The starting design is an antibody Fv modelled against VF530, a DNA-binding protein from Photobacterium, and it sits with both chains on a mostly helical face of that target. All structures and binding effects described here are computed, and none is measured.

Target sequence: MIEEQQNNPLHGLKLEVLLTELIDFYGWEILGTAMRFHCFNTNPTLEGCVKFFRKTEWAREKLENFYLSRFKRMPRASEAEFSLPPRKRTFAVGILPREPMVLTVESIELSQAKAASAHKERSRGPRRR

Starting design: VH: QVQLQESGPGLVKPSETLSLTCTVSGFSVSDYYWHWVRQAPGKGLEWLGVIGLLGKTKYNTPFTSRLTISVDTSKNQFSLKLSSVTAADTAVYYCARGGGRYLDHWGQGTLVTVSS VL: EIVLTQSPDFQSVTPKEKVTITCRASQSVGGYLHWYQQKPDQSPKLLIKHTSTLVSGIPSRFSGSGSGTDFTLTINSLEAEDAATYYCQQSRSYPFTFGQGTKLEIK

A model of the two together, with the target as the first chain:
Amino acid sequence: MIEEQQNNPLHGLKLEVLLTELIDFYGWEILGTAMRFHCFNTNPTLEGCVKFFRKTEWAREKLENFYLSRFKRMPRASEAEFSLPPRKRTFAVGILPREPMVLTVESIELSQAKAASAHKERSRGPRRR
Amino acid sequence: QVQLQESGPGLVKPSETLSLTCTVSGFSVSDYYWHWVRQAPGKGLEWLGVIGLLGKTKYNTPFTSRLTISVDTSKNQFSLKLSSVTAADTAVYYCARGGGRYLDHWGQGTLVTVSS
Amino acid sequence: EIVLTQSPDFQSVTPKEKVTITCRASQSVGGYLHWYQQKPDQSPKLLIKHTSTLVSGIPSRFSGSGSGTDFTLTINSLEAEDAATYYCQQSRSYPFTFGQGTKLEIK
């Protein structure tokens, strides 16, 4: 079986560069709405964000998931790889980055509301036993 | 309160270098993308280039050999230099802030005339 | 490089009427098309970002629509203060480009 080692857009991508690409395309407001980190919402600076994400592995993985799913529009992790950090995942030959998703405050809030409703439905499950 | 103010000579001789500075207040130049746009008299808007985070620049194709955009973080300014100017470079020059690839704050503009 | 062509170049309009300005791109720009208003002797002002998102402080009579290569700016009930030149701008790719502009005058 042959896999291309360079199929993951995060491979070889420095954290600073990752952040500058997202800030260039989306800006601080959209990033802060999509990922509710303090470093995006309160006096945001590149340096402050880099320090935060270097220290905070779970937040860095959330950022990396956003980069893959929204900015590069890569497919969801397979069952075999879903527990790997996003930067460690592999993608099949022929899976290429797509144009970044257009995001607005309104579209993000709608998506977040739909996700919250779906989670609530699963949490409420059949209680009639 | 975000304000951008262009400054520089209003008259430049042909073949010389046009040099402008944009002074920014209310935001740090280090945290945003900063653009130059010009408008020849009676004409439309022409995007010249951008300087962004980490000093990264992009220039419009016709200007890649003549245009330099730079940042002075100590003065909270960014600058434009356009070399080898001709009468075709006569325009109002605007500086602007990028807010996710749209230009959400603009300076008042400064007219630069290229004339002997 | 993506060329943006606006239509019309010029339009004289009666107050309270609906105005439609179009912008056509030479290739798809997705949703990364923005609209600016420039009044005489003033700097451009951002009206609409990302095709249809109205910028804070802009009157609700302004709206944007479209996708891919064909975009529209609409002023639902024109007011005298809306006399200006309007520009579309794409930011899908560098270099950024503007349409040639549409000048609106009030009859």

Residues are numbered sequentially along each chain, without an antibody numbering scheme. Heavy-chain Asp31 and Tyr32 meet target Trp28, while heavy-chain Tyr33, Leu53 and Leu54 gather around target Thr20 and Ile23. Light-chain Tyr32 rests on target Phe25 and Val102. Salt bridges join heavy-chain Arg101 to target Asp24, light-chain Lys49 to target Glu29, and light-chain Arg92 to target Glu99. Each mutant is compared with its parent, the best design up to that point.

In this binder, heavy-chain Y33F/R101L sharply reduces predicted binding. Phenylalanine lacks the hydroxyl with which Tyr33 hydrogen-bonds to the backbone of target Thr20, and leucine cannot form Arg101's salt bridge to target Asp24. The mutant has no reliable pose, and the two effects cannot be separated.

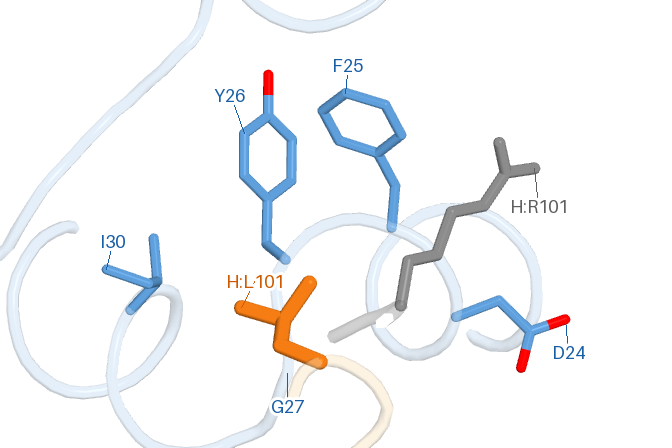
Heavy-chain R101L, with the old side chain in gray, the new one in orange, and target residues including Asp24 and Phe25 in blue. Dashes in these pictures mark polar contacts in a single prediction; the description keeps to bonds found in a majority of the models.

Light-chain R92H is worth a look, because it hardly moves predicted binding. In CDR-L3, histidine replaces arginine's salt bridge and packing against target Glu99 with a hydrogen bond. This suggests that a polar contact serves about as well as a charge pair here. The parent keeps its arginine.

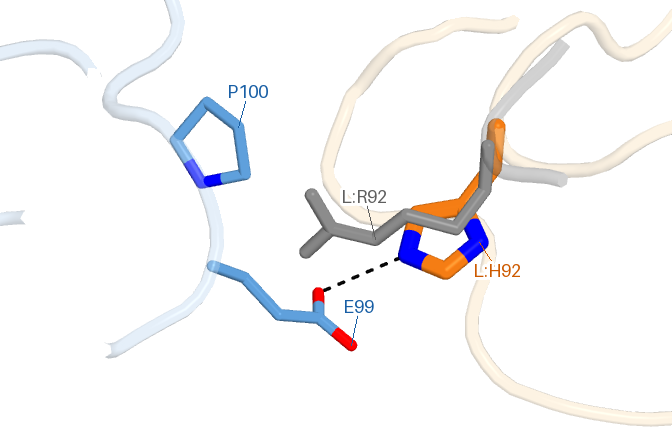
Light-chain R92H beside target Glu99 and Pro100.

Think of heavy-chain R101D as a large downgrade to predicted binding. The parent's CDR-H3 arginine lies against target Asp24 and Phe25, whereas the mutant cannot be placed with confidence. Aspartate probably offers too little reach for that packing and brings a negative charge toward an acidic surface.

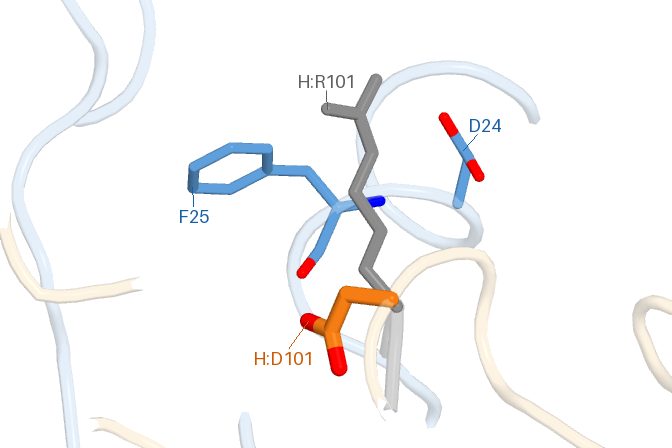
Heavy-chain R101D laid onto the parent's pose, with target Asp24 and Phe25.

For light-chain Y32L, the computed verdict is a large gain. Leucine in CDR-L1 touches the same target residues as tyrosine, Phe25 and Val102, and elsewhere heavy-chain Asp31 adds a hydrogen bond to the backbone of target Leu46. A smaller aliphatic side chain may fit this hydrophobic patch better than a rigid ring does. This mutant becomes the parent.

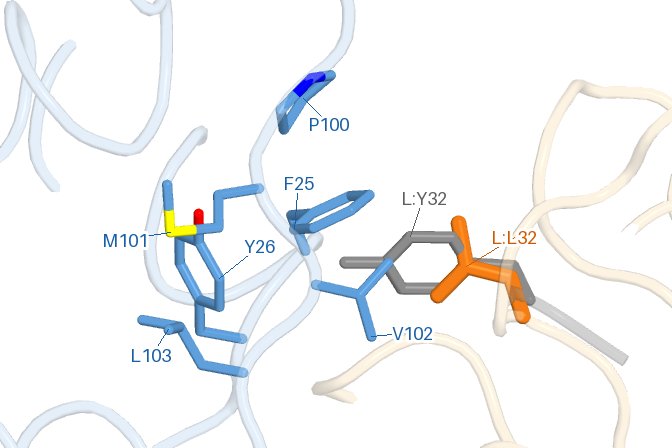
Light-chain Y32L among target residues including Phe25, Tyr26 and Val102.

In this binder, heavy-chain Y33S with light-chain G31S boosts predicted binding. Heavy-chain Ser33 only grazes target Asp24, giving up tyrosine's hydrogen bond and packing, while light-chain Ser31 brushes target Val102 as glycine did. The backbone of heavy-chain Leu53 now hydrogen-bonds to target Asp24, and heavy-chain Leu54 trades target Leu46 for Val17. Heavy-chain Arg101 loses its packing and salt bridge with target Asp24, so that charge pair appears dispensable. Removing the ring may let CDR-H2 settle against the helix, though neither substitution is tested alone. Both are carried forward.

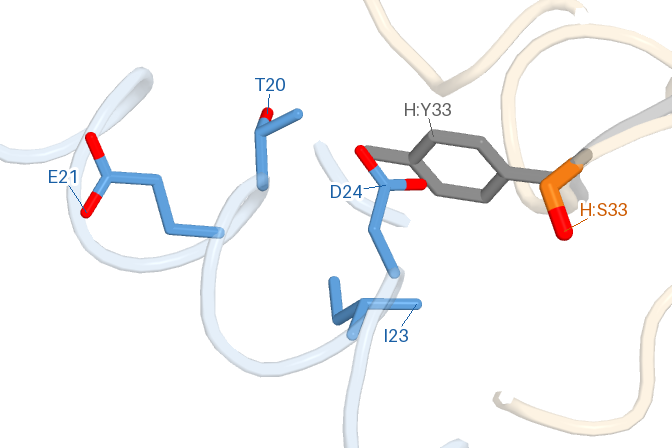
Heavy-chain Y33S facing target Thr20, Ile23 and Asp24.

Heavy-chain S33Y/L54Q is worth a look, because it severely impairs predicted binding. It restores the bulky tyrosine and puts a polar amide where Leu54 lies against target Glu16, Val17 and Thr20. No dependable pose emerges, so crowding and lost hydrophobic contact both remain possible causes.

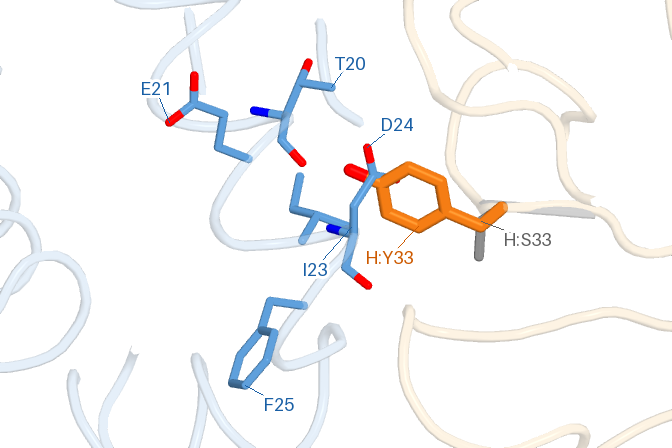
Heavy-chain S33Y laid onto the parent's pose, near target Thr20, Ile23 and Asp24.

Think of heavy-chain Y102D with light-chain G30S/T51A/S91G as an upgrade to predicted binding. Light-chain Ser30 reaches target Val102, where glycine made no lasting contact. Heavy-chain Asp102 loses tyrosine's faint touch on target Glu29, and light-chain positions 51 and 91 have no stable target contact before or after. Light-chain Leu32 picks up packing against target Phe25, while heavy-chain Leu53 loses its backbone hydrogen bond to target Asp24. A closer CDR-L1 fit is plausible, but no single substitution can take the credit. All four pass into the new parent.

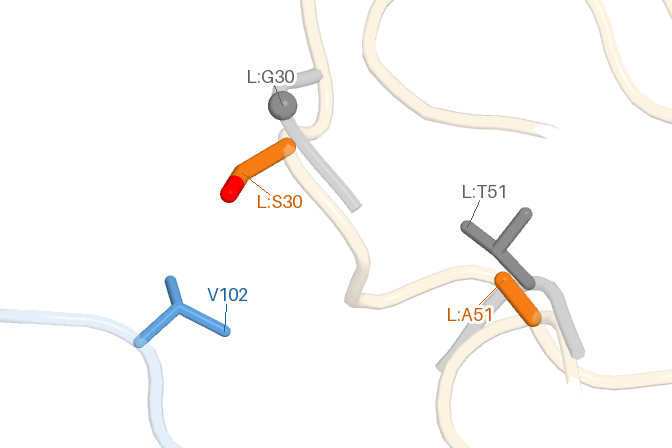
Light-chain G30S/T51A, shown with target Val102.

For heavy-chain D31S/Y32E/L54F/G100V, the computed verdict is a large loss. The binder adopts a different pose, in which heavy-chain positions 31 and 32 no longer hold target Trp28 and Phe54 merely skims target Phe25. Heavy-chain Gly100 sits lightly along target residues 23 to 27 in the parent, but the valine lands on target Val17, Thr20 and Glu21. The original pose may lack room for it, although any of the substitutions could contribute.

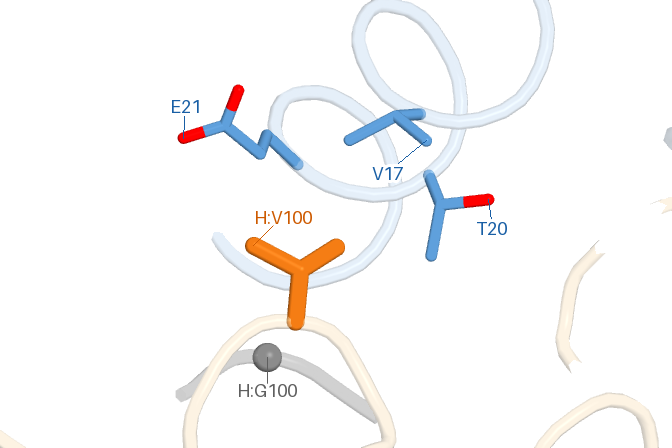
Heavy-chain G100V with target Val17, Thr20 and Glu21, the parent laid onto the mutant's pose.

In this binder, heavy-chain L53N/L54Y/G99Q/G100Y greatly reduces predicted binding. The pose again differs, and the leucine contacts around target Thr20 disappear. Heavy-chain Tyr54 instead meets target Arg98, Glu99 and Pro100, and heavy-chain Tyr100 meets target His11, Gly12, Leu13 and Val17. The new asparagine and glutamine touch little or nothing. Fresh aromatic contacts evidently do not make up for the original fit.

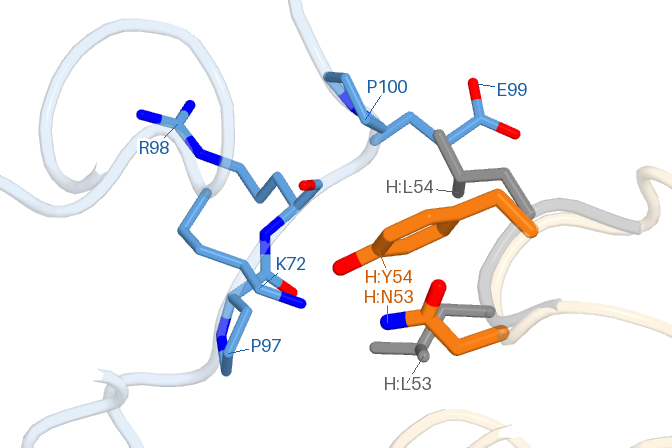
Heavy-chain L53N/L54Y with target Lys72, Arg98 and Glu99, the parent laid onto the mutant's pose.

Heavy-chain G99T/G100W/R101W with light-chain S31Q deserves a look, because it strongly impairs predicted binding. In the parent, the two glycines skim target Tyr26 and Gly27, the arginine leans on target Phe25, and the serine brushes target Val102 and Thr104. The mutant has no trustworthy pose, perhaps because so much added bulk keeps CDR-H3 from approaching the surface.

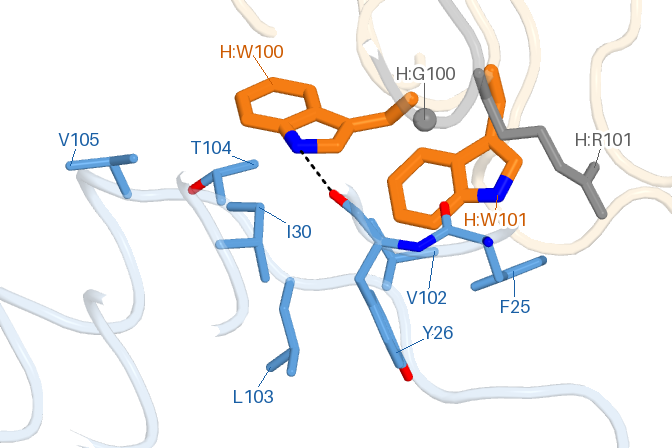
Heavy-chain G100W/R101W near target Phe25, Tyr26, Ile30 and Val102.

Think of heavy-chain S33R/L53Y with light-chain K49Y/T53Y as a steep downgrade to predicted binding. Light-chain Lys49's salt bridge to target Glu29 is no longer possible, and a ring replaces the threonine that hydrogen-bonds to target Glu106. The heavy-chain substitutions add bulk near target Ile23 and Asp24. With the mutant's placement uncertain, the loss cannot be traced to one site.

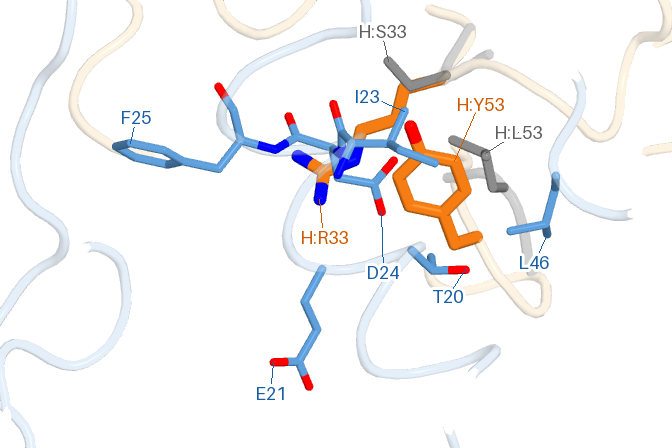
Heavy-chain S33R/L53Y laid onto the parent's pose, with target Thr20, Ile23, Asp24 and Leu46.

For heavy-chain L53I/L54N, the computed verdict is a large loss. The parent's Leu53 covers target Thr20, Ile23 and Leu46, and its Leu54 covers target Glu16, Val17 and Thr20. Isoleucine branches closer to the backbone, and asparagine is polar, so either could spoil this packing despite the similar size. The mutant yields no firm pose to confirm that reading.

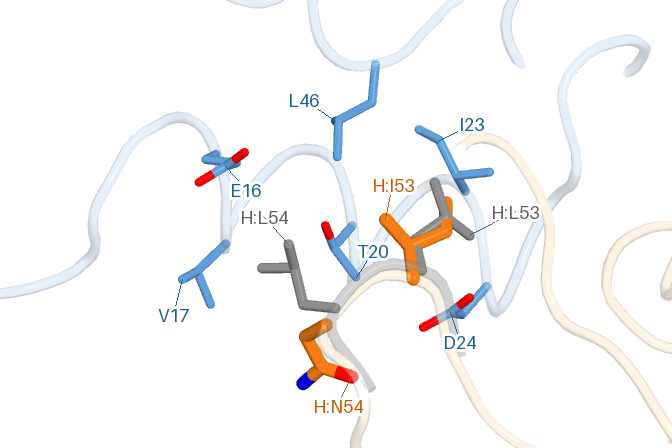
Heavy-chain L53I/L54N laid onto the parent's pose, with target Val17, Thr20, Ile23 and Leu46.

In this binder, heavy-chain R101L with light-chain L32F reduces predicted binding. Both new side chains keep the old partners, with leucine on target Phe25 and phenylalanine on target Phe25 and Val102. Heavy-chain Leu53 regains its backbone hydrogen bond to target Asp24, but light-chain Ser30 comes off target Val102. The result fits a preference for leucine over a ring at light-chain position 32, though removing the arginine may also matter.

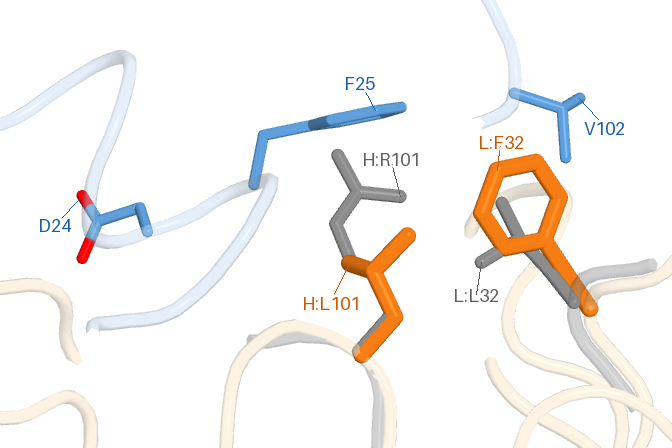
Light-chain L32F and heavy-chain R101L around target Asp24, Phe25 and Val102.

Heavy-chain L54E/G99E is worth a look, because it badly impairs predicted binding. One glutamate replaces a leucine that touches target Glu16 and Val17, and the other replaces a glycine close to target Tyr26 and Gly27. No reliable pose results. Repulsion from this acidic face is a reasonable guess, as is the cost of burying charged groups.

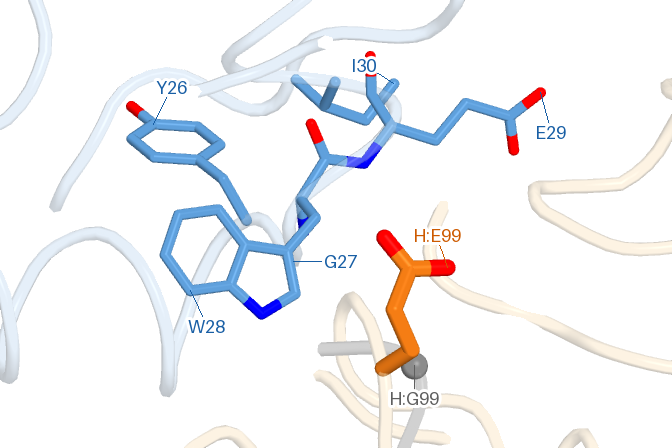
Heavy-chain G99E laid onto the parent's pose, beside target Tyr26, Gly27 and Glu29.

Think of heavy-chain D31L/L54M/R101M/D102Y as a major downgrade to predicted binding. Leucine at position 31 keeps the backbone hydrogen bond to target Trp28 and the contact with target Thr45, but cannot make aspartate's hydrogen bond to the backbone of target Leu46. Heavy-chain Leu53 also slips off that residue. Both methionines retain their predecessors' partners, and the tyrosine finds no steady one. A looser hold on target Leu46 may contribute, but these modest changes do not fully explain so large a drop.

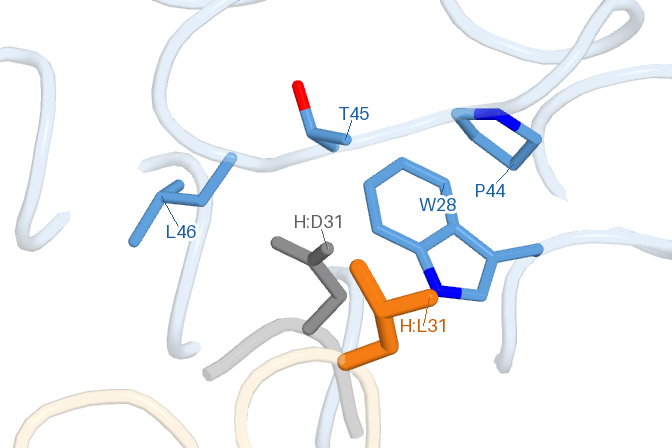
Heavy-chain D31L beside target Trp28, Pro44, Thr45 and Leu46.

For heavy-chain D31S/S33F/L54G with light-chain L32F, the computed verdict is a large loss. The pose shifts, and heavy-chain Ser31 hydrogen-bonds to the backbone of target Pro44 instead of Leu46. Heavy-chain Phe33 presses on target Thr20, Ile23 and Asp24, and heavy-chain Arg101 recovers its salt bridge. However, heavy-chain Gly54 makes none of leucine's contacts. Light-chain Phe32 keeps that position's partners, but light-chain Ser30 leaves target Val102, and light-chain His50 leaves target Ile30 and Thr104. The lost packing seems to outweigh the gains around target Asp24.

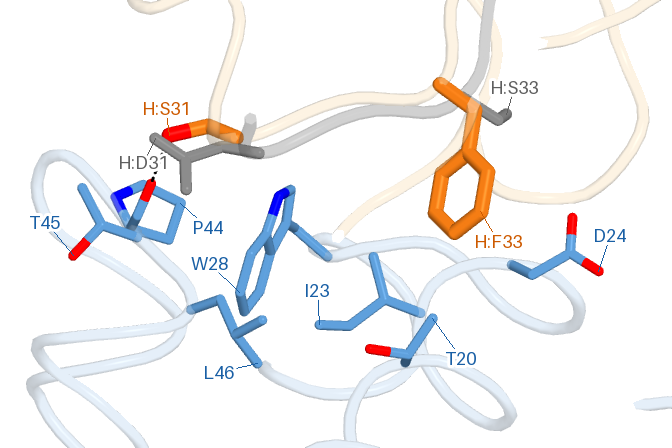
Heavy-chain D31S/S33F with target residues including Thr20, Asp24, Trp28 and Pro44.

The best design overall carries heavy-chain Y33S/Y102D and light-chain G30S/G31S/Y32L/T51A/S91G. It is predicted to bind far better than the start, with a confidently modelled interface.

Final design: VH: QVQLQESGPGLVKPSETLSLTCTVSGFSVSDYSWHWVRQAPGKGLEWLGVIGLLGKTKYNTPFTSRLTISVDTSKNQFSLKLSSVTAADTAVYYCARGGGRDLDHWGQGTLVTVSS VL: EIVLTQSPDFQSVTPKEKVTITCRASQSVSSLLHWYQQKPDQSPKLLIKHASTLVSGIPSRFSGSGSGTDFTLTINSLEAEDAATYYCQQGRSYPFTFGQGTKLEIK

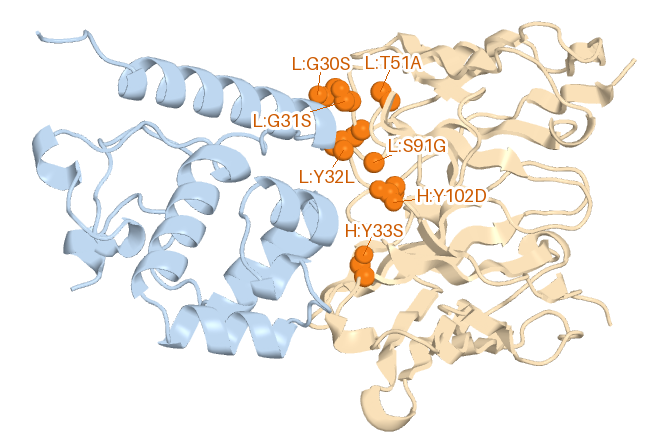
The whole final complex, with the target in pale blue, the binder in pale orange, and side chains that differ from the start as orange spheres.

Against this target, the predictions favor close aliphatic packing on two patches. Light-chain Leu32 covers target Phe25 and Val102, flanked by light-chain Ser30 and heavy-chain Arg101, and it is the one improvement shown in isolation. Heavy-chain Leu53 and Leu54 cover the target helix from Glu16 to Ile23, along with target Leu46. Around these patches, the favored design holds target Trp28 with heavy-chain Asp31 and Tyr32, and target Ile30 and Thr104 with light-chain His50. It answers target Glu29 with the positive charge of light-chain Lys49, and target Glu106 with a hydrogen bond from light-chain Thr53.

The predictions also favor small residues where the heavy chain comes close, with serine at position 33 and glycine at 99 and 100. They argue against bulk at those sites, rings at light-chain position 32, replacing the two CDR-H2 leucines, and aspartate at heavy-chain position 101. Most of these preferences come from mutants with several substitutions, so they are firmer as an overall pattern than as rules for single residues.